The target was a probable nicotinate-nucleotide adenylyltransferase from Lachnospiraceae.

Target sequence: MEMRQQKIGIMGGTFDPIHYGHLLIAQSAADEFQLDKVLFVPTGKSPHKQEELVTDAEKRCHMVKLAIASNEKFCFCDMEVKNQGVNYTYATLEKLWKLYDDSRLYFIMGGDSLKDFSSWREPGLICKYAVILAAVRDEMAGLEMRETIEELSELYQAKIHMLHSPNFSVSSRSIRERLKKNHSVRYLVPDEVREFIYREKIYTGGIL

Starting minibinder: EKEYTIEEMAELFAKNPELLKDLEAYAAEQGAFSSEEIKELAKNGSVEEIAELLKELFEEDDGKYYFDVQEIVREYLREQ

The two are predicted to dock like this:
């Protein structure tokens, strides 16, 4: 009797904050590749020069939990937050590959990052551990990406697929900039995340 | 734990090609705007050129990469 292998998406990022762009890409991956779950894996260190890394990481993790709470396929994973060293993708995937040894892993990344993929740490191991899903913004970007996908697939004997997702061009950085200007981020992040940001005075410099 | 100055890190990167290669890999994974400059400097960058690159890198995206680069240097030195 042959057991059906689970399909697990891996969605990494700083999530500072998490926004609808992240959620749209993750949902699109789950739909197109019939994923059983998507693990959201926030990185462990504060991107800002601040002394309270645990508190900053704790707030980013909480925002992720708020954002994904209503989606039963989306799960939180704190392994990078708990790691003392620098988090490289190959090392995170190796740990997950061993932990979910009866599952197929799908690493979700931005398609624009494929051009630099060979410079990453251990790209061959990444491809051993996971199918690569490269998110594209539109049809034109997808056409330009095909040659890169073919080259990398041959070089690493990899499975690399384009991932089509609704275009969302607002970044976490632009959301932080809007909050510094006391502009609303309604409709850019889930309401629960927006309320948490204001309650905890994250990114706003302490202004209501 | 020790926090290295830009000058100290630049000297370490200039003297240790393997360490500079670690910075290159990190920056490439992060999609840092400075990642192409790092590739060029890995060949024969001076201390001054590397210091200037680090200043630019640490200004990117609200200082996003500063603490990880500090940790890259620390990890390298522990393994020596």
């Amino acid at each position: 009797m042959e057991m059906r292998q689970q399909k697990i998406g891996i969605m990494g990022g700083t999530f500072d904050p998490i926004h609808y762009g992240h959620l749209l890409i993750a949902q699109s991956a789950a739909d197109e590749f019939q994923l059983d779950k998507v693990l959201f894996v926030p990185t462990g260190k504060s991107p800002h020069k601040q002394e309270e890394l645990v508190t900053d990481a704790e707030k980013r993790c909480h925002m992720v939990k708020l954002a994904i709470a209503s989606n039963e396929k989306f799960c939180f994973c704190d392994m990078e937050v708990k790691n003392q060293g620098v988090n490289y993708t190959y090392a995170t995937l190796e740990k997950l590959w061993k932990l979910y040894d009866d599952s197929r892993l799908y690493f979700i990344m931005g398609g624009d990052s494929l051009k630099d993929f060979s410079s990453w740490r251990e790209p061959g191991l990444i491809c051993k551990y996971a199918v690569i899903l490269a998110a594209v913004r539109d049809e034109m970007a997808g056409l330009e990406m095909r040659e890169t996908i073919e080259e990398l697939s041959e070089l690493y004997q990899a499975k690399i697929h384009m991932l089509h997702s609704p275009n969302f061009s607002v970044s976490s950085r632009s959301i932080r900039e809007r909050l510094k200007k006391n502009h609303s981020v309604r409709y850019l992040v889930p309401d629960e995340v927006r309320e948490f940001i204001y309650r905890e005075k994250i990114y706003t410099g302490g202004i209501l | 734990e020790k926090e290295y100055t830009i000058e100290e890190m630049a000297e370490l990167f200039a003297k240790n090609p393997e360490l500079l290669k670690d910075l290159e890999a990190y920056a490439a994974e992060q999609g840092a705007f400075s990642s192409e400059e790092i590739k060029e400097l890995a060949k024969n960058g001076s201390v001054e050129e590397i210091a200037e690159l680090l200043k630019e890198l640490f200004e990117e995206d609200d200082g996003k990469y500063y603490f990880d680069v500090q940790e890259i240097v620390r990890e390298y030195l522990r393994e020596q």

All structures and effects reported here were computed predictions, and none was measured.

## Round 1: E24R, A25G, K64M

In the starting binder, Glu24 grazed the target's Ser119, Ala25 packed against its Arg121, and Lys64 lay against its Pro47, sharing a backbone hydrogen bond. Together, E24R, A25G and K64M were predicted to be helpful, and the variant became the parent sequence.

Met64 rested on the target's Gly44, while Arg24 and Gly25 made only light contact. The binder's Ser35 and Ile38 now engaged the target's Asp116, and Glu36 no longer sat near that like charge. This may have outweighed the loss of salt bridges to the target's Arg176, though no single change could be credited.

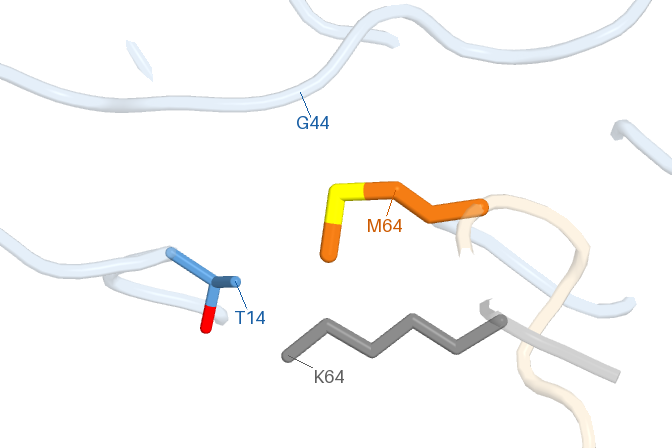
K64M near the target's Thr14 and Gly44, with the old binder laid onto the new pose, the old side chain gray, the new one orange and target residues blue. Dashes in these pictures mark polar contacts in a single prediction; a bond that most other predictions lack is treated as absent in the text.

## Round 2: E29M, I38T, G63I

The binder's Glu29 hydrogen-bonded to the target's Thr89 and Arg121 backbone and leaned on Tyr88 and Trp120. Ile38 touched the target's Asp116, and Gly63 brushed its Pro47 and Val54. The predicted effect of the three changes was strongly negative.

The variant had no reliable placement. Methionine cannot reproduce a carboxylate's hydrogen bonds, making E29M a plausible cause, but it was not tested alone.

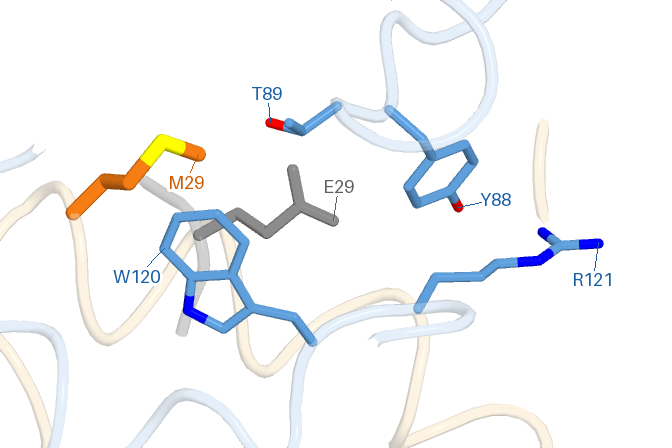
E29M overlaid on the parent's pose, beside the target's Tyr88, Thr89, Trp120 and Arg121.

## Round 3: L57M

Leu57, in the binder's fourth helix, had no consistent contact with the target. Replacing it with methionine was predicted to be helpful, and the change was carried forward.

Met57 also stayed off the target, but the binder's Met64 gained contact with the target's Thr43. Any benefit was probably indirect, perhaps through packing within the binder.

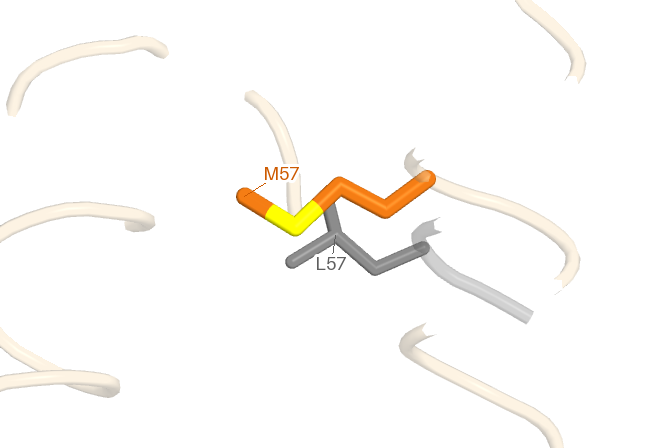
L57M, with no target residue close enough to draw.

## Round 4: I38L, E49L, F67A

The binder's Ile38 lay against the target's Asp116, Glu49 had no lasting contact, and Phe67 by now only skimmed the target's His48. This set had a positive predicted effect and became the new parent sequence.

Leu38 kept the Asp116 contact, Leu49 and Ala67 stayed clear of the target, and Met64 lost touch with Thr43. The contacts did not explain the gain, though leucine and alanine both suit helices.

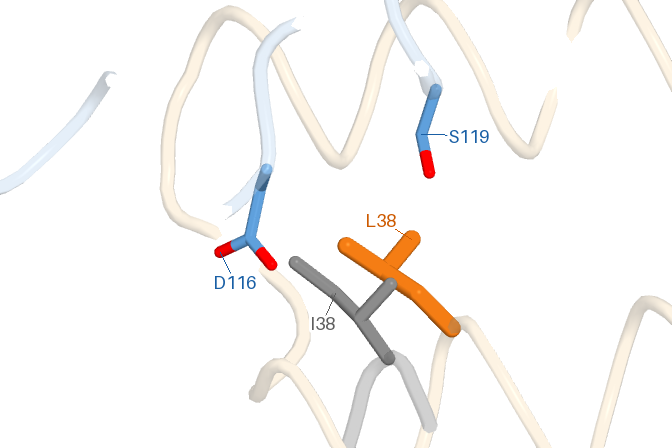
I38L beside the target's Asp116 and Ser119.

## Round 5: D68E, E71S, I72M

On the binder's fifth helix, Asp68 grazed the target's Lys45 and Val86, Glu71 covered its Gly85 and Val86, and Ile72 also met Val86. The changes were predicted to be harmless, with no real gain, so the parent sequence stayed.

The longer Glu68 reached the target's Gly44 and Lys45, hydrogen-bonding to the latter's backbone. Ser71 touched Lys45, and Met72 remained on Val86. The helix apparently traded one set of loop contacts for a comparable one.

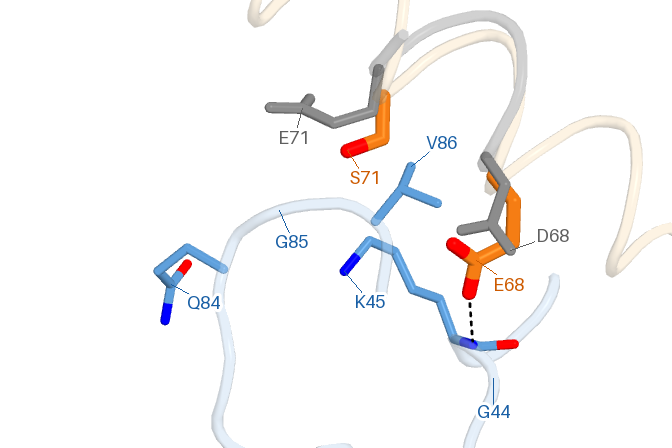
D68E and E71S near the target's Gly44, Lys45, Gly85 and Val86.

## Round 6: R24S, G63N, M64F

In the parent sequence, Arg24 hydrogen-bonded to the target's Ser119, Gly63 brushed its Val54, and Met64 nestled against its Thr14 and Gly44. The combination was predicted to be harmful and was dropped.

The binder shifted, leaving Ser24 and Phe64 without steady partners and Asn63 just reaching the target's Thr14. Despite some new hydrogen bonds, links to the target's Asp116, Ser119 and Arg121 were lost, and the binder's Glu36 again approached Asp116. Serine may have been too short, or phenylalanine too rigid.

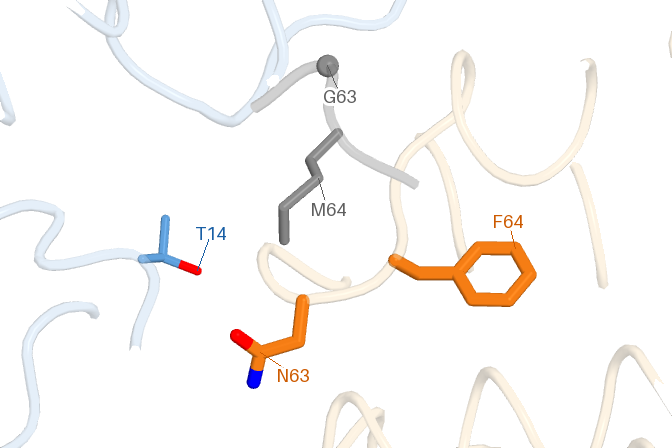
M64F and G63N near the target's Thr14, with the old binder laid onto the new pose.

## Round 7: K43E, D62E, D68N

The binder's Asp62 sat against the target's Leu53 and Val54, with a backbone hydrogen bond to Val54. Lys43 had no regular partner, and Asp68 lightly touched the target's Lys45 and Val86. The predicted effect was neutral, and the changes were not kept.

Glu43 and Glu62 made no steady contact, and Asn68 only grazed Val86. The binder loop's hold on Leu53 and Val54 therefore seemed dispensable.

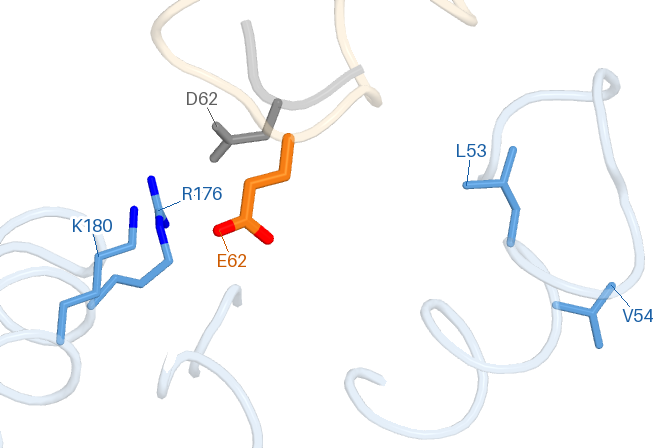
D62E with the target's Leu53, Val54, Arg176 and Lys180.

## Round 8: E29D

E29D shortened the binder side chain that packed against the target's Trp120 and hydrogen-bonded to Thr89, including its backbone. Though conservative, it was predicted to be very harmful and was discarded.

Asp29 kept those contacts, and the binder's Ala28 added a backbone hydrogen bond to Trp120, so the contacts alone did not explain the drop. Possibly the shorter acid reached Thr89 only by drawing its helix into a less favorable position.

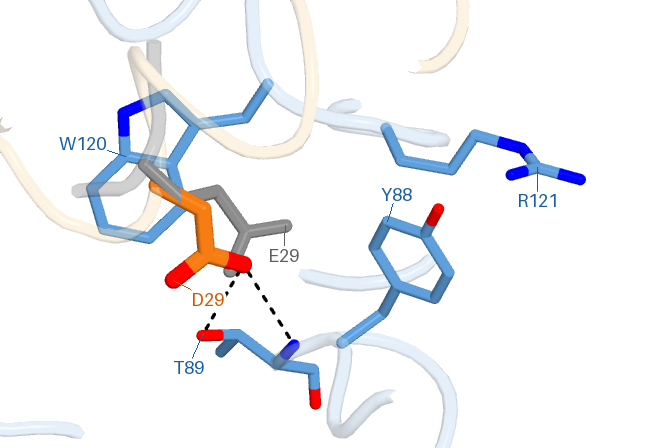
E29D among the target's Tyr88, Thr89, Trp120 and Arg121.

## Round 9: K21I

The binder's Lys21 lay against the target's Arg121, bringing two positive charges together. Isoleucine here was predicted to be harmless but no better, and was not adopted.

Ile21 kept the packing without the charge, suggesting that the repulsion had cost little.

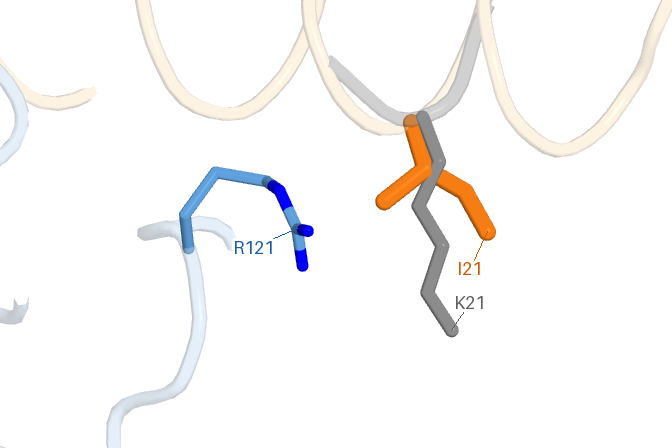
K21I beside the target's Arg121.

## Round 10: E71L

E71L replaced the binder glutamate lying over the target's Gly85 and Val86. Its predicted effect was negligible, leaving the parent sequence in place.

Leu71 packed against the target's Lys45 and Val86. A nonpolar chain apparently served as well as an acid.

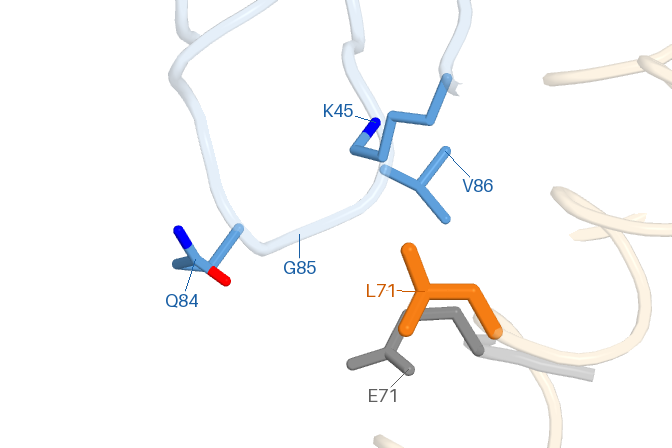
E71L near the target's Lys45, Gly85 and Val86.

## Round 11: E29K, E71S, I72S

The binder's Glu29 engaged the target's Thr89 and Trp120, while Glu71 and Ile72 both rested on its Val86. The trio was predicted to be severely harmful and was set aside.

No dependable pose emerged. Lysine cannot accept hydrogen bonds as glutamate does, and it placed positive charge near the target's Arg121. E71S had been tolerated in round 5, although two serines together may have left Val86 poorly covered.

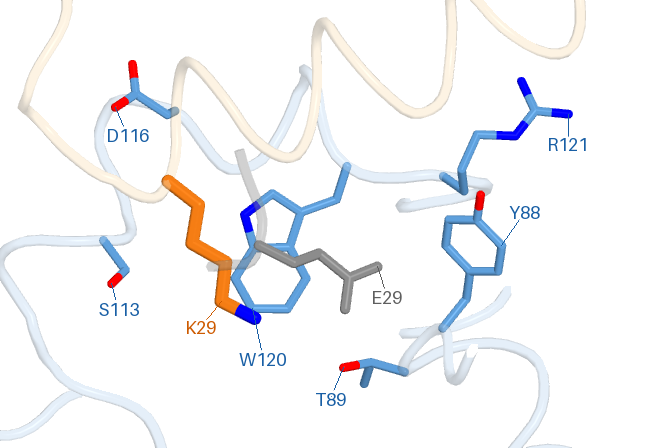
E29K overlaid on the parent's pose, near the target's Thr89, Asp116, Trp120 and Arg121.

## Round 12: A42G

Ala42, in the binder's third helix, made no sustained target contact. A42G was predicted to be harmless, without benefit, and was not retained.

Gly42 likewise had no partner, so the interface probably had little use for the missing methyl group.

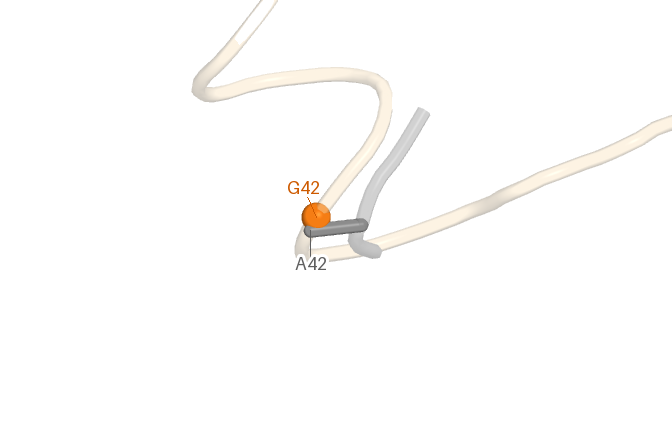
A42G, with no target residue near enough to show.

## Round 13: E18T, E29M, E71K

The binder's Glu18 skimmed the target's Arg121, Glu29 bonded to its Thr89, and Glu71 lay over its Gly85 and Val86. Replacing all three acids had a large negative predicted effect, and the parent sequence stood.

The variant could not be placed with confidence. As in round 2, losing Glu29's hydrogen bonds was a likely contributor, though the other changes could not be cleared.

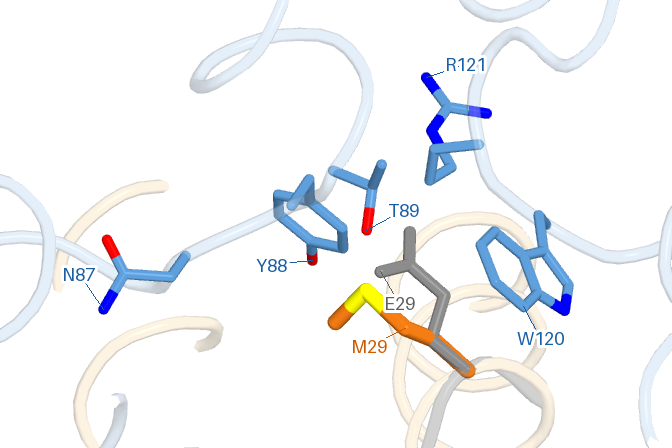
E29M overlaid on the parent's pose, next to the target's Tyr88, Thr89, Trp120 and Arg121.

## Round 14: D68V

The binder's Asp68 had only glancing contact with the target's Lys45 and Val86. Valine was predicted to be harmless, with no advantage, and was not carried forward.

Val68 and the binder's Glu75 now packed against Val86, while Tyr26 lost that contact. Packing seemed to be redistributed rather than increased.

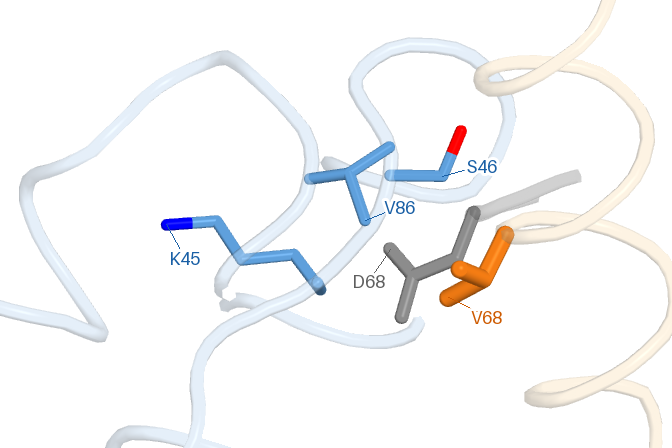
D68V near the target's Lys45, Ser46 and Val86.

## Round 15: A28I, S35V, E75Q

The binder's Ala28 fitted against the target's Ser119, Ser35 hydrogen-bonded to its Asp116, and Glu75 bonded to its Val86 backbone. The predicted effect was sharply negative, and the changes were dropped.

The modelled placement was too uncertain to interpret. Isoleucine may have crowded Ser119, and valine lacks serine's hydroxyl, but the causes could not be separated.

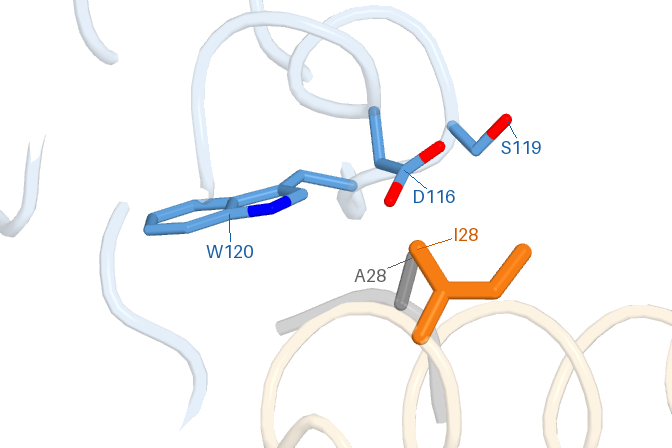
A28I beside the target's Asp116, Ser119 and Trp120.

## Round 16: S35K

S35K replaced the binder hydroxyl that hydrogen-bonded to the target's Asp116. It was predicted to be highly harmful and was rejected.

Lys35 formed no salt bridge and merely brushed the target's Lys115 and Asp116. The site probably favored a short hydrogen-bond donor, and Lys115 may have repelled the new charge.

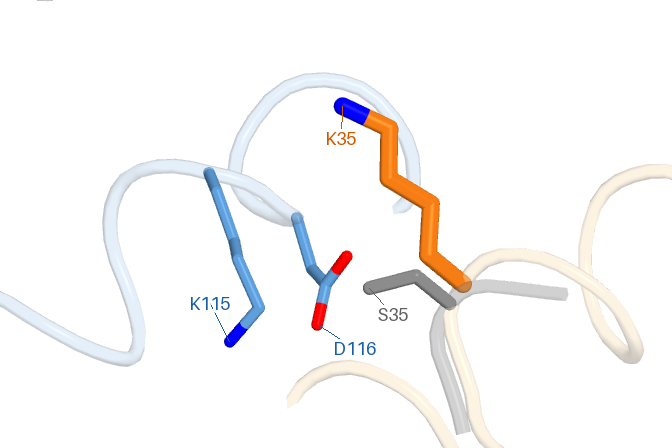
S35K next to the target's Lys115 and Asp116.

## Round 17: D22P, Y26W, D62W

The binder's Asp22 made a salt bridge with the target's Arg121 and a backbone hydrogen bond to its Tyr88. Tyr26 packed against the target's Val86, and Asp62 against its Leu53 and Val54. These changes were predicted to be very harmful and were abandoned.

No convincing pose remained. Proline removed the charge and may have distorted the second helix, while either tryptophan could have been too bulky.

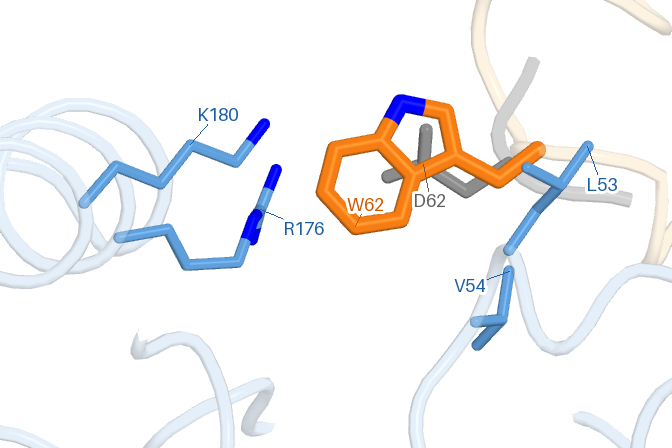
D62W overlaid on the parent's pose, with the target's Leu53, Val54, Arg176 and Lys180.

## Round 18: E18F, K21Y, Y26D

The binder's Glu18 grazed the target's Arg121, Lys21 lay against it, and Tyr26 covered the target's Val86. The combined predicted effect was strongly negative, so the parent sequence was kept.

The binder again lacked a trustworthy placement. Aspartate was probably a poor partner for nonpolar Val86, though the two new aromatic rings may also have interfered.

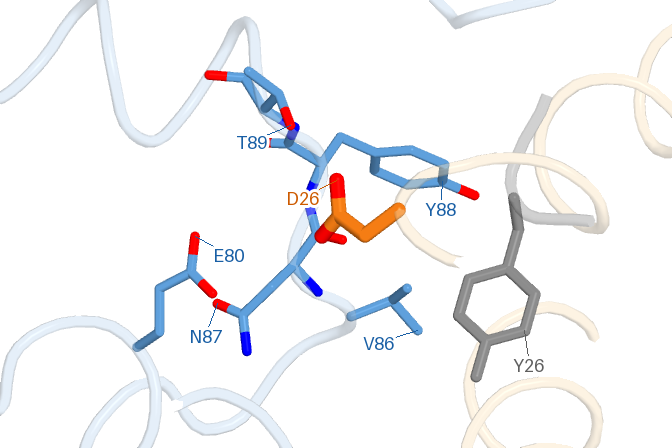
Y26D overlaid on the parent's pose, near the target's Glu80, Val86, Asn87 and Tyr88.

## The best design and what the predictions favored

The best design came from round 4 and carried E24R, A25G, I38L, E49L, L57M, K64M and F67A. It was predicted to be far better than the start, with a confidently modelled interface.

Final sequence: EKEYTIEEMAELFAKNPELLKDLRGYAAEQGAFSSEELKELAKNGSVELIAELLKEMFEEDDGMYYADVQEIVREYLREQ

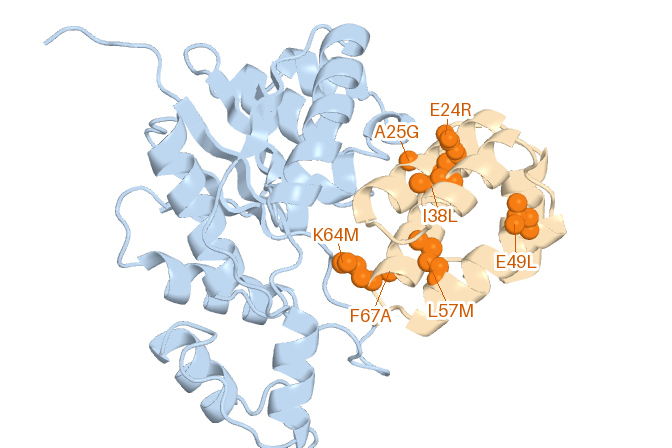
The final complex, with the target pale blue, the binder pale orange and side chains differing from the start as orange spheres.

The predictions most clearly favored two binder residues: glutamate at 29, reaching the target's Thr89 and Trp120, and serine at 35, hydrogen-bonding to its Asp116. Even aspartate at 29 was strongly disfavored, as was lysine at 35.

Support for the surrounding positions was weaker because they changed in groups. The favored binder had an acid at 22 for the target's Arg121, arginine at 24 and small side chains at 25 and 28 near its Ser119, leucine at 38 against its Asp116, and flexible methionine at 64 against its Thr14 and Gly44. Tyr26 and Ile72 gave nonpolar cover to the target's Val86, whose backbone bonded to Glu75. Methionine at 57 helped without steady target contact.

Binder positions 21, 42, 68 and 71 tolerated substitutions without gain. Beyond preserving Glu29 and Ser35, the predictions favored caution with proline at 22, aspartate at 26, and added bulk at 26, 28 or 64.